Binder mutations at the surface of a putative gamma-glutamylcyclotransferase

The target, a putative gamma-glutamylcyclotransferase from an Acidobacteriota bacterium: MTIFVYGELCKPLVLLEILGRVPSSEPALLDGFSRKVNPETGYFHAVRHPTDLISGLLLKSIKMKELEKLDCFENLEGGEYERIKADVKTLRSLTKKTAWVYVAT

The starting design, an 81-residue minibinder: MSLPEAQEKYTAEIMGLNLKSPEDAAEKVLELIRKVKSSGEFSRDEILEIAAPITVELSNEGRIIDSEAFEILERVLEILA

Co-folded model of the target and the binder:
């Protein structure tokens, strides 16, 4: 699986702590979203915005159990974020790839 | 050193600088990437993996916006070409 990240999950030490490894990555863009600070958590979240973009990382070869750990870190059960599938553009090839993304509820 | 160690080291180097503007941030990142390329330690793909999280951290700390992060990475690809 692939997941697009744009905040704390871009940090190698954070990924190491959560997953026990640092996944391979590549730069990617998420069109149609804006990077905003969530005032309740202090973390960034992706908010729909038709003309904005977020620059981030596409994490590769993510296993289902690893995705569950990332969901726990993002506090998906708390209802502040949802995980959706979205198309991202990779910087190197400029091709669209479908990836998971954590976005504002 | 490993790729993740390089990612952490070089992100910390950039974030420790007193950056005056988005263009100053871009210049410092490109200067760093030229040094990393000249060392011969990392492949072209690995150098891109070093640069990308730096630009994300700059965005997270409000030092650049996301369109500027993308532009920096385009300039990195030109250096690596």
């Amino acid at each position: 699986m692939t997941i697009f990240v744009y905040g704390e999950l871009c940090k190698p030490l954070v990924l190491l702590e959560i997953l026990g490894r640092v996944p391979s990555s590549e730069p990617a863009l998420l069109d149609g979203f804006s990077r905003k600070v969530n005032p309740e958590t202090g973390y960034f979240h992706a908010v729909r915005h038709p003309t904005d973009l977020i620059s981030g990382l596409l994490l590769k070869s993510i296993k289902m159990k690893e995705l569950e750990k990332l969901d726990c870190f993002e506090n998906l059960e708390g209802g502040e974020y949802e995980r959706i599938k979205a198309d991202v553009k990779t910087l190197r090839s400029l091709t669209k790839k479908t990836a998971w993304v954590y976005v504002a509820t | 050193m490993s790729l993740p160690e390089a990612q952490e080291k070089y992100t910390a180097e950039i974030m420790g600088l007193n950056l005056k503007s988005p263009e100053d941030a871009a210049e410092k990142v490109l200067e760093l990437i030229r040094k990393v390329k000249s060392s011969g330690e990392f492949s072209r793909d690995e150098i891109l993996e070093i640069a990308a999280p730096i630009t994300v951290e700059l965005s997270n700390e409000g030092r650049i916006i996301d369109s500027e992060a993308f532009e920096i990475l385009e300039r990195v690809l030109e250096i690596l070409a």

The site combined a helical stretch of the target around P12 and L13, strands carrying P27, L29 and S55, and a loop bearing L91 and R92. The binder's first helix met the helical stretch, its third ran from target R92 across P27 to F44, and its fourth lay over the strands and L91. Target R92 and R35 formed salt bridges with binder D45 and D66, respectively.

All structures, gains and losses described here are computational estimates, not measurements. Each round mutated the best design so far, called the template.

In round 1, S59W with D66Y gave a much weaker predicted binder than the template. Binder S59 had only grazed target R35, whereas D66 had paired with its charge and hydrogen-bonded to the target's S55 backbone. The variant could not be placed reliably. Losing the acid and adding bulky rings beside R35 were both plausible causes.

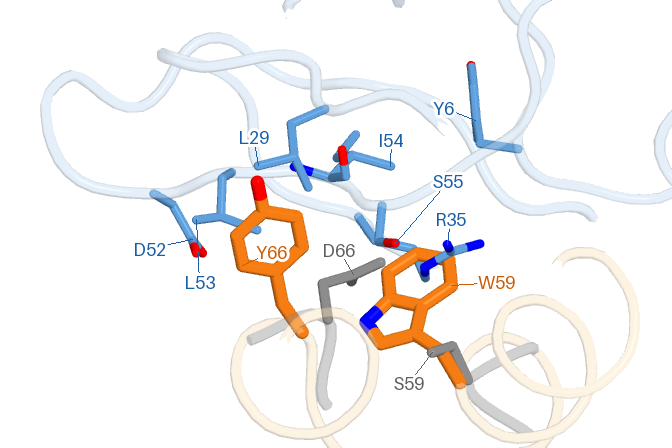
D66Y and S59W near target R35 and S55, laid onto the template's pose, with old side chains gray, new ones orange and target residues blue. In every panel, a dashed line is a polar contact in that particular model; the text goes by what most predictions agree on, which may be fewer bonds.

Round 2 combined E49Q, E57R and L73F, and the computed verdict was strongly unfavorable. Binder E49 had hydrogen-bonded to the target's S25 backbone, E57 had sat at the fringe of target K11, and L73 had rested against target P27 and L91. No dependable pose emerged. Arginine might have repelled K11, or phenylalanine crowded the leucine's place.

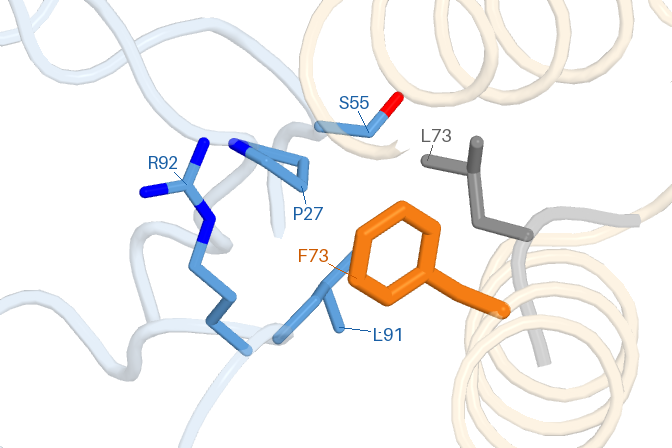
L73F beside target P27, L91 and R92.

Round 3 evaluated E49K, E57Q and F70D, which badly hurt predicted binding. The modelled complex was too uncertain to read. Besides changing the neighbors of target S25 and K11, the variant put an acid where binder F70 had covered target L29 and L91. Burying a charge against leucines is generally costly, though that effect was not isolated.

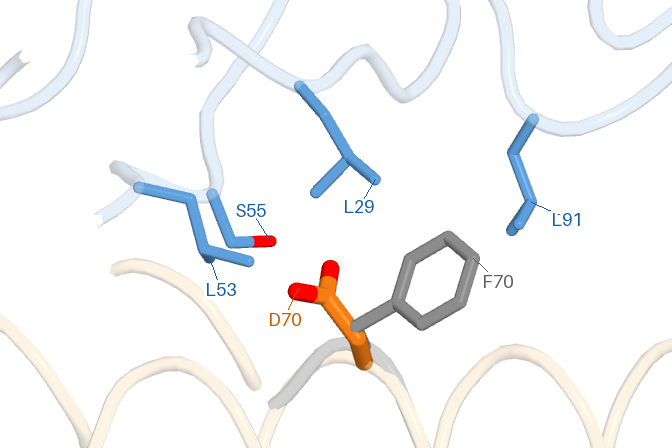
F70D laid onto the template's pose, near target L29, L53 and L91.

For the E8K and N60Q variant in round 4, predicted binding deteriorated sharply. Binder K8 still touched target L13 but lost the glutamate's hydrogen bond to that backbone and its contact with P12. Binder Q60 stayed against target F44, exchanging the asparagine's hydrogen bond to R35 for bonds to the Y6 and G7 backbone. Binder E49 also let go of target S25.

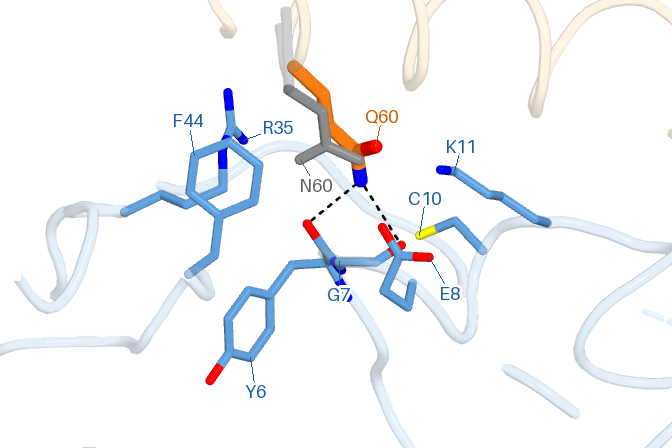
N60Q among target Y6, G7, R35 and F44.

With E8D, E49L and L77E applied in round 5, predicted binding stayed about flat, and the template was kept. Binder D8 retained only its contact with target L13, and L49 leaned on target S25 without the former hydrogen bond. Binder E77 touched target L91 as the leucine had and added a salt bridge to R92. That pairing may have offset the losses.

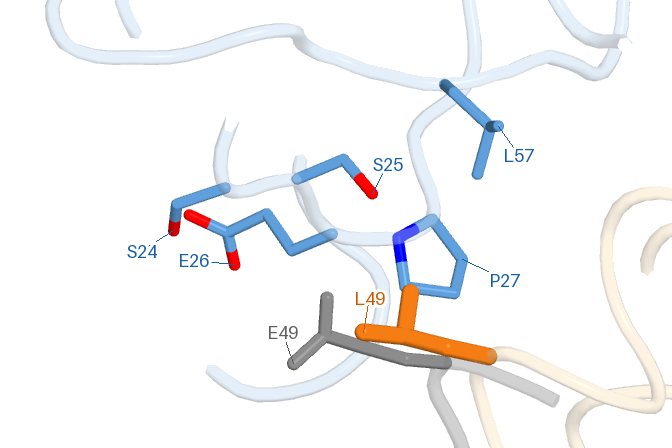
E49L beside target S24, S25 and P27.

As far as predicted binding went, round 6's E8R, N60E and F70I were highly detrimental. Binder R8 lost target P12 and the bond to the L13 backbone. Binder E60 gave up target R35 and paired with K11, but sat close to the target's own E8, a likely repulsion. Binder I70 kept the phenylalanine's contacts with target L29 and L91 and added L53 and S55, so suspicion fell more on the charged mutations.

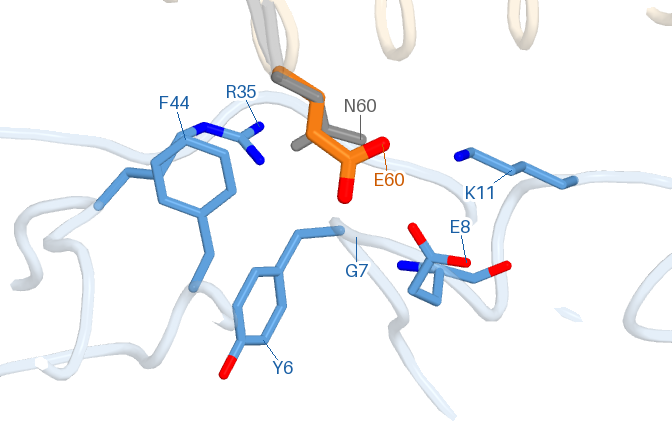
N60E near target E8, K11, R35 and F44.

In round 7, D45M, N60D and L73R produced a far weaker predicted binder. No credible pose was found, but each mutation had a chemical drawback. Methionine could not keep the salt bridge to target R92, aspartate again brought an acid near target E8, and arginine placed a charge against nonpolar target P27 and L91.

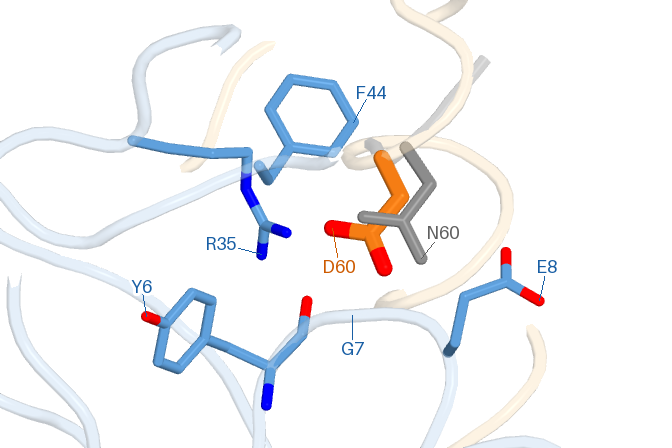
N60D laid onto the template's pose, near target E8, R35 and F44.

For Q7Y, E49K and D66Y in round 8, the computed verdict was heavily unfavorable. Binder Q7 had lain against target P12, E49 had bonded to target S25, and D66 had paired with target R35. Their replacements' contacts could not be established. The variant shared D66Y with round 1 and E49K with round 3, leaving both suspect.

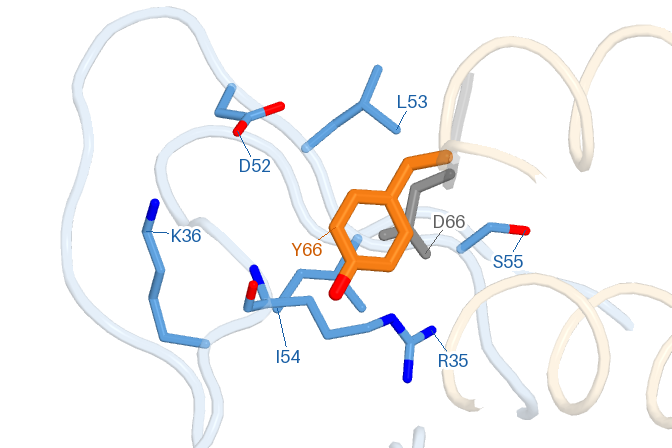
D66Y laid onto the template's pose, near target R35, L53, I54 and S55.

Round 9 tested Q7W, L48E and P53Y, which hurt predicted binding. Binder W7 kept the contact with target P12. Binder Y53 retained target L57, reached P12 and hydrogen-bonded to S25, while E48 gained a salt bridge to target R92 but lost the leucine's packing on P27. Binder E8 and E49 also lost their bonds to the target backbone. The added contacts apparently did not repay those losses.

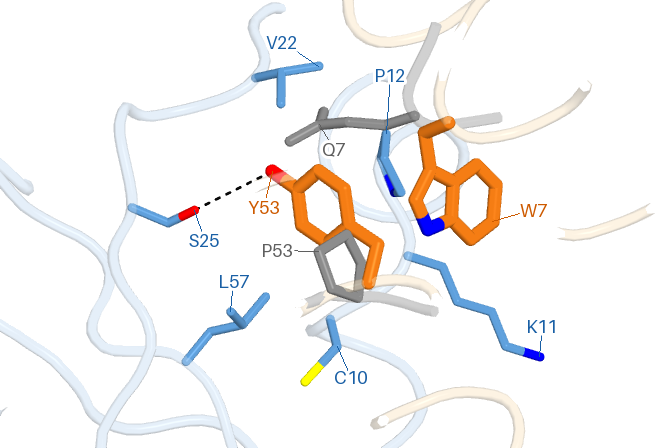
P53Y and Q7W near target P12, S25 and L57.

For the A52G and S67R variant in round 10, predicted binding improved, and it became the template. Binder S67 had scarcely reached target L53, but the longer arginine lay against it and hydrogen-bonded to the target's T51 backbone. Glycine gave up most of the alanine's contact with target P27, while binder V56 gained target L57. Either arginine's reach or a closer fit of the third helix could have helped.

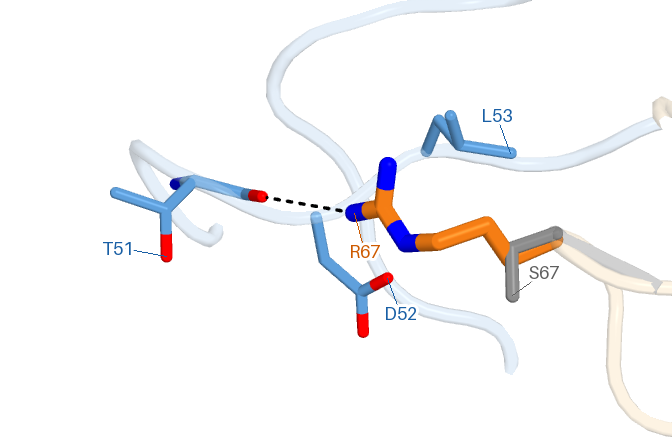
S67R beside target T51, D52 and L53.

When E8K and L77K were applied in round 11, predicted binding went down steeply. Binder K8 again lost target P12 and the bond to the L13 backbone, and binder Q7 left P12 too. Binder K77 kept the leucine's contact with target L91 and bonded to its backbone. The lysines lay near target K11 and R92, respectively, so charge may have counted against them, given that acids at both positions had been tolerated.

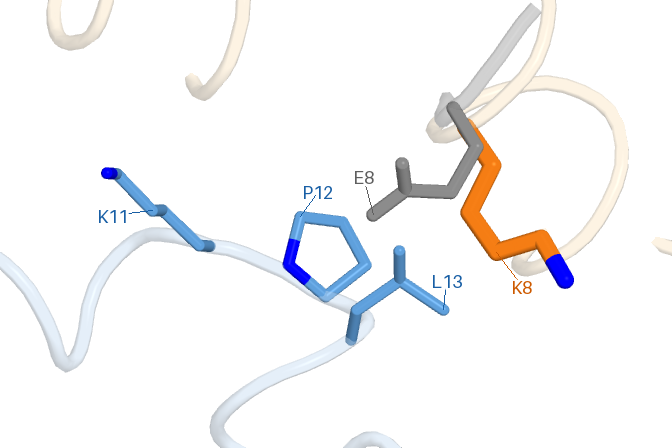
E8K near target K11, P12 and L13.

In round 12, E49Q, V56S and F70A were beneficial for predicted binding and were carried forward. Binder Q49 kept the bond to the target's S25 backbone but lost the glutamate's packing there and a bond the template had made to S24. Binder S56 touched only target C10, where valine had also met Y6, G56 and L57, and A70 kept target L29 but not L91. These losses did not explain the gain. Smaller side chains may have let the helices settle, since binder P53 now reached target P12 and binder L77 reached target R92.

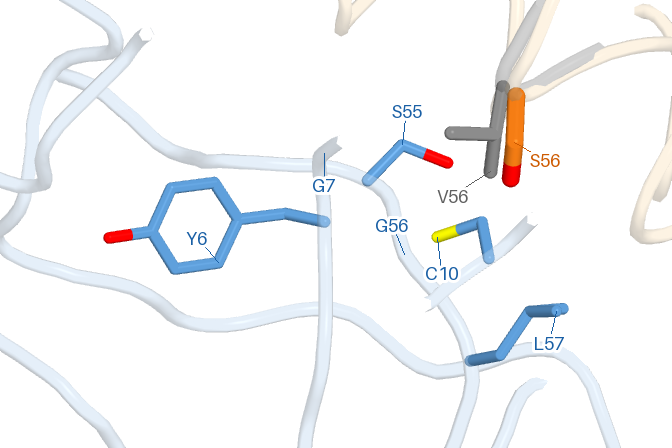
V56S near target Y6, C10, G56 and L57.

In round 13, D45N with D66N gave a much weaker predicted binder. Binder N45 made no lasting contact. Binder N66 still bonded to the target's S55 backbone and added a bond to that of L53, but the salt bridges to target R92 and R35 were gone. Binder R67 also lost its contacts, while S59 picked up target R35. Because the amides nearly preserved the acids' shapes, this was the clearest evidence that at least one of these charges mattered.

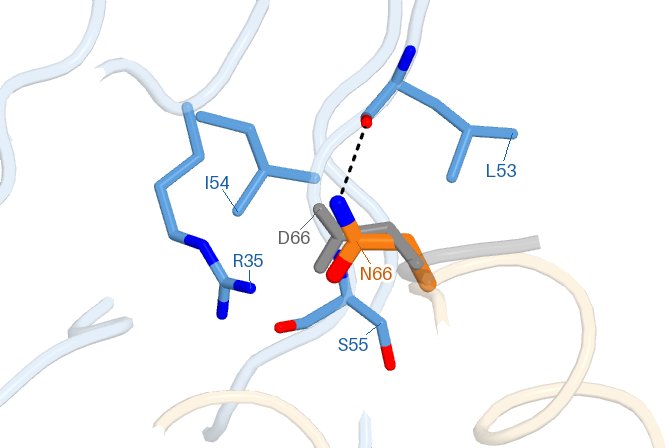
D66N beside target R35, L53, I54 and S55.

Round 14 brought N60E, D66S and A70L, with a strongly unfavorable computed verdict. In the template, binder N60 had hydrogen-bonded to target R35 and the G7 backbone, D66 had paired with R35, and A70 had touched target L29. The variant's placement was unresolved, but it repeated earlier suspects by adding an acid at binder position 60 and removing the one at 66.

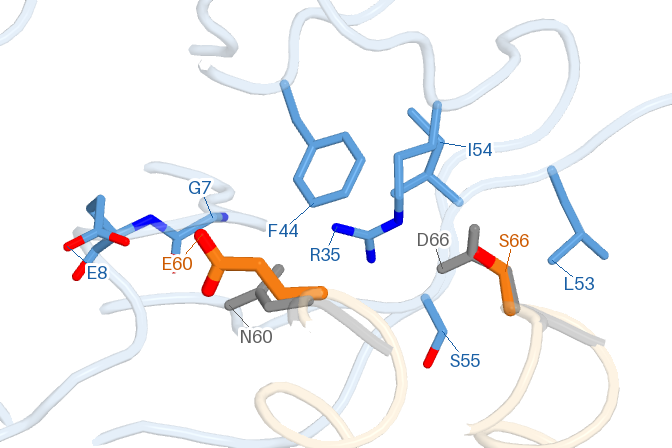
N60E and D66S laid onto the template's pose, near target E8, R35 and S55.

Round 15 assessed L48F, Q49L and E74K, which greatly hurt predicted binding. Binder F48 touched target P27 and R92 as leucine had, L49 traded the bond to target S25 for contact with E26, and K74 closed in on target L91. Binder E57 gained a salt bridge to target K11, but binder Q7 and P53 both left target P12. With E49L tolerated in round 5, the larger ring or the charge reversal seemed the likelier cause.

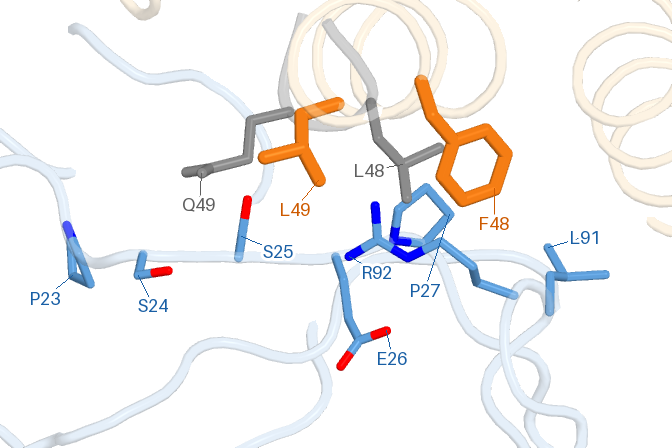
L48F and Q49L near target S25, E26, P27 and R92.

For Q49N with N60W in round 16, predicted binding deteriorated greatly. Binder N49 preserved the bond to the target's S25 backbone. Binder W60 spread over target G7, E8, Y43 and F44 and hydrogen-bonded to E8, giving up the asparagine's bonds to G7 and R35. The rigid ring may have displaced the binder, whose P53 and L77 lost target P12 and R92, respectively.

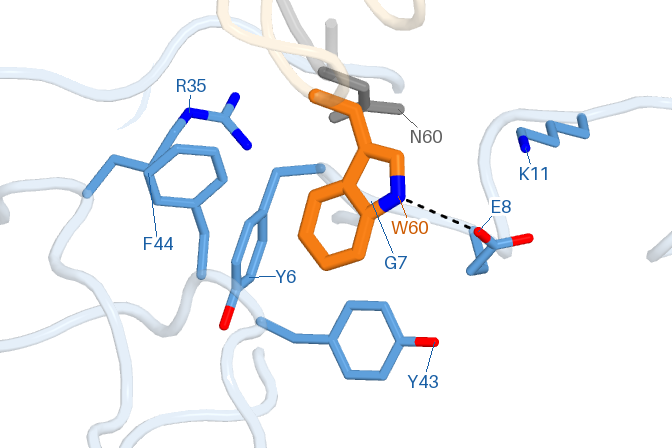
N60W among target G7, E8, Y43 and F44.

With N60Q and D66S applied in round 17, predicted binding went down. Binder Q60 kept target G7 and F44, and S66 kept the aspartate's packing and its bond to the target's S55 backbone. Neither engaged target R35 any longer. Binder S59 hydrogen-bonded to that arginine instead, apparently a poor substitute for a charged partner.

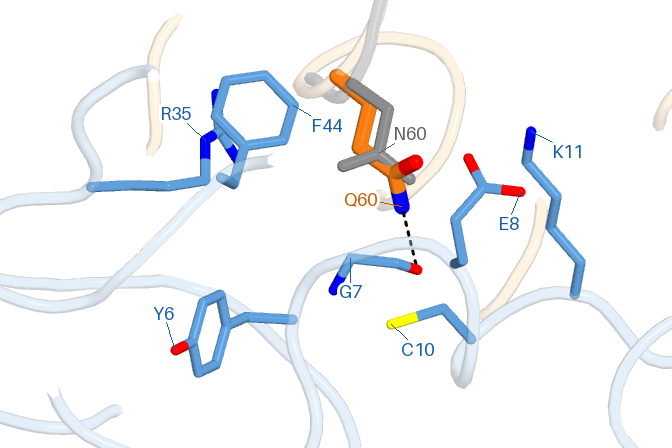
N60Q near target G7, R35 and F44.

In round 18, N60M and A70I were beneficial for predicted binding and entered the template. Binder M60 gave up the asparagine's hydrogen bonds and nestled against target G7, E8, K11 and F44, suggesting that a flexible, uncharged chain suited this spot. Binder I70 extended the alanine's contact with target L29 to L53 and S55. Binder D66 lost target L53 but kept its salt bridge, and R67 lost its bond to target T51. F70I had been part of a large loss in round 6, so isoleucine alone did not ensure a gain.

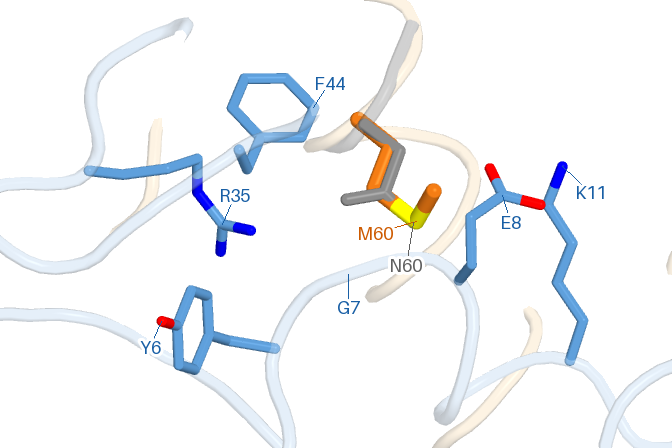
N60M among target G7, E8, K11 and F44.

The best design overall came from round 18 and differed from the start by E49Q, A52G, V56S, N60M, S67R and F70I. Its modelled interface was confident, and its predicted binding was far better than the starting design's.

Its sequence: MSLPEAQEKYTAEIMGLNLKSPEDAAEKVLELIRKVKSSGEFSRDEILQIAGPITSELSMEGRIIDREAIEILERVLEILA

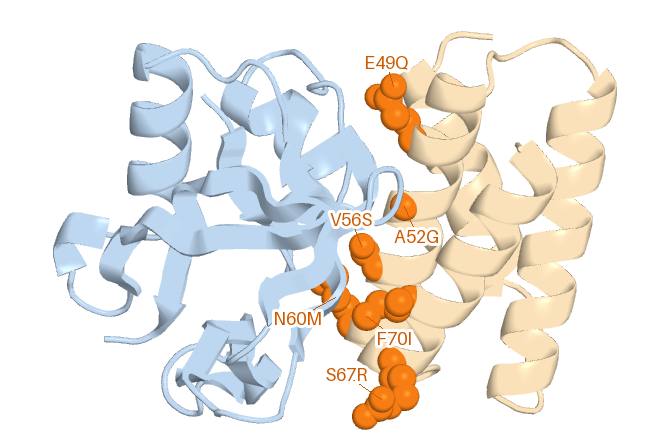
The whole final complex, with the target pale blue, the binder pale orange and side chains that differ from the start as orange spheres.

Mutations were always tested in groups, so preferences at single positions remained inferences. The predictions most consistently favored keeping binder D66 against target R35 and the S55 backbone, with D45 against target R92. Every variant that replaced either acid fared worse. They also favored an acid at binder position 8, by target P12 and L13, and leucines at 48 and 73 over target P27.

Around those anchors, the predictions favored methionine at binder position 60 against target G7 and F44, and a nonpolar residue at 70 over target L29, with alanine and isoleucine each appearing in an improved design. Small residues at binder positions 52 and 56, glutamine at 49 facing the target's S25 backbone, and arginine at 67 near target L53 also accompanied gains. The predictions disfavored variants with acids at binder positions 60 or 70, basic residues at 8, 73, 74 or 77, or newly introduced aromatic rings at the interface, even when those side chains added contacts.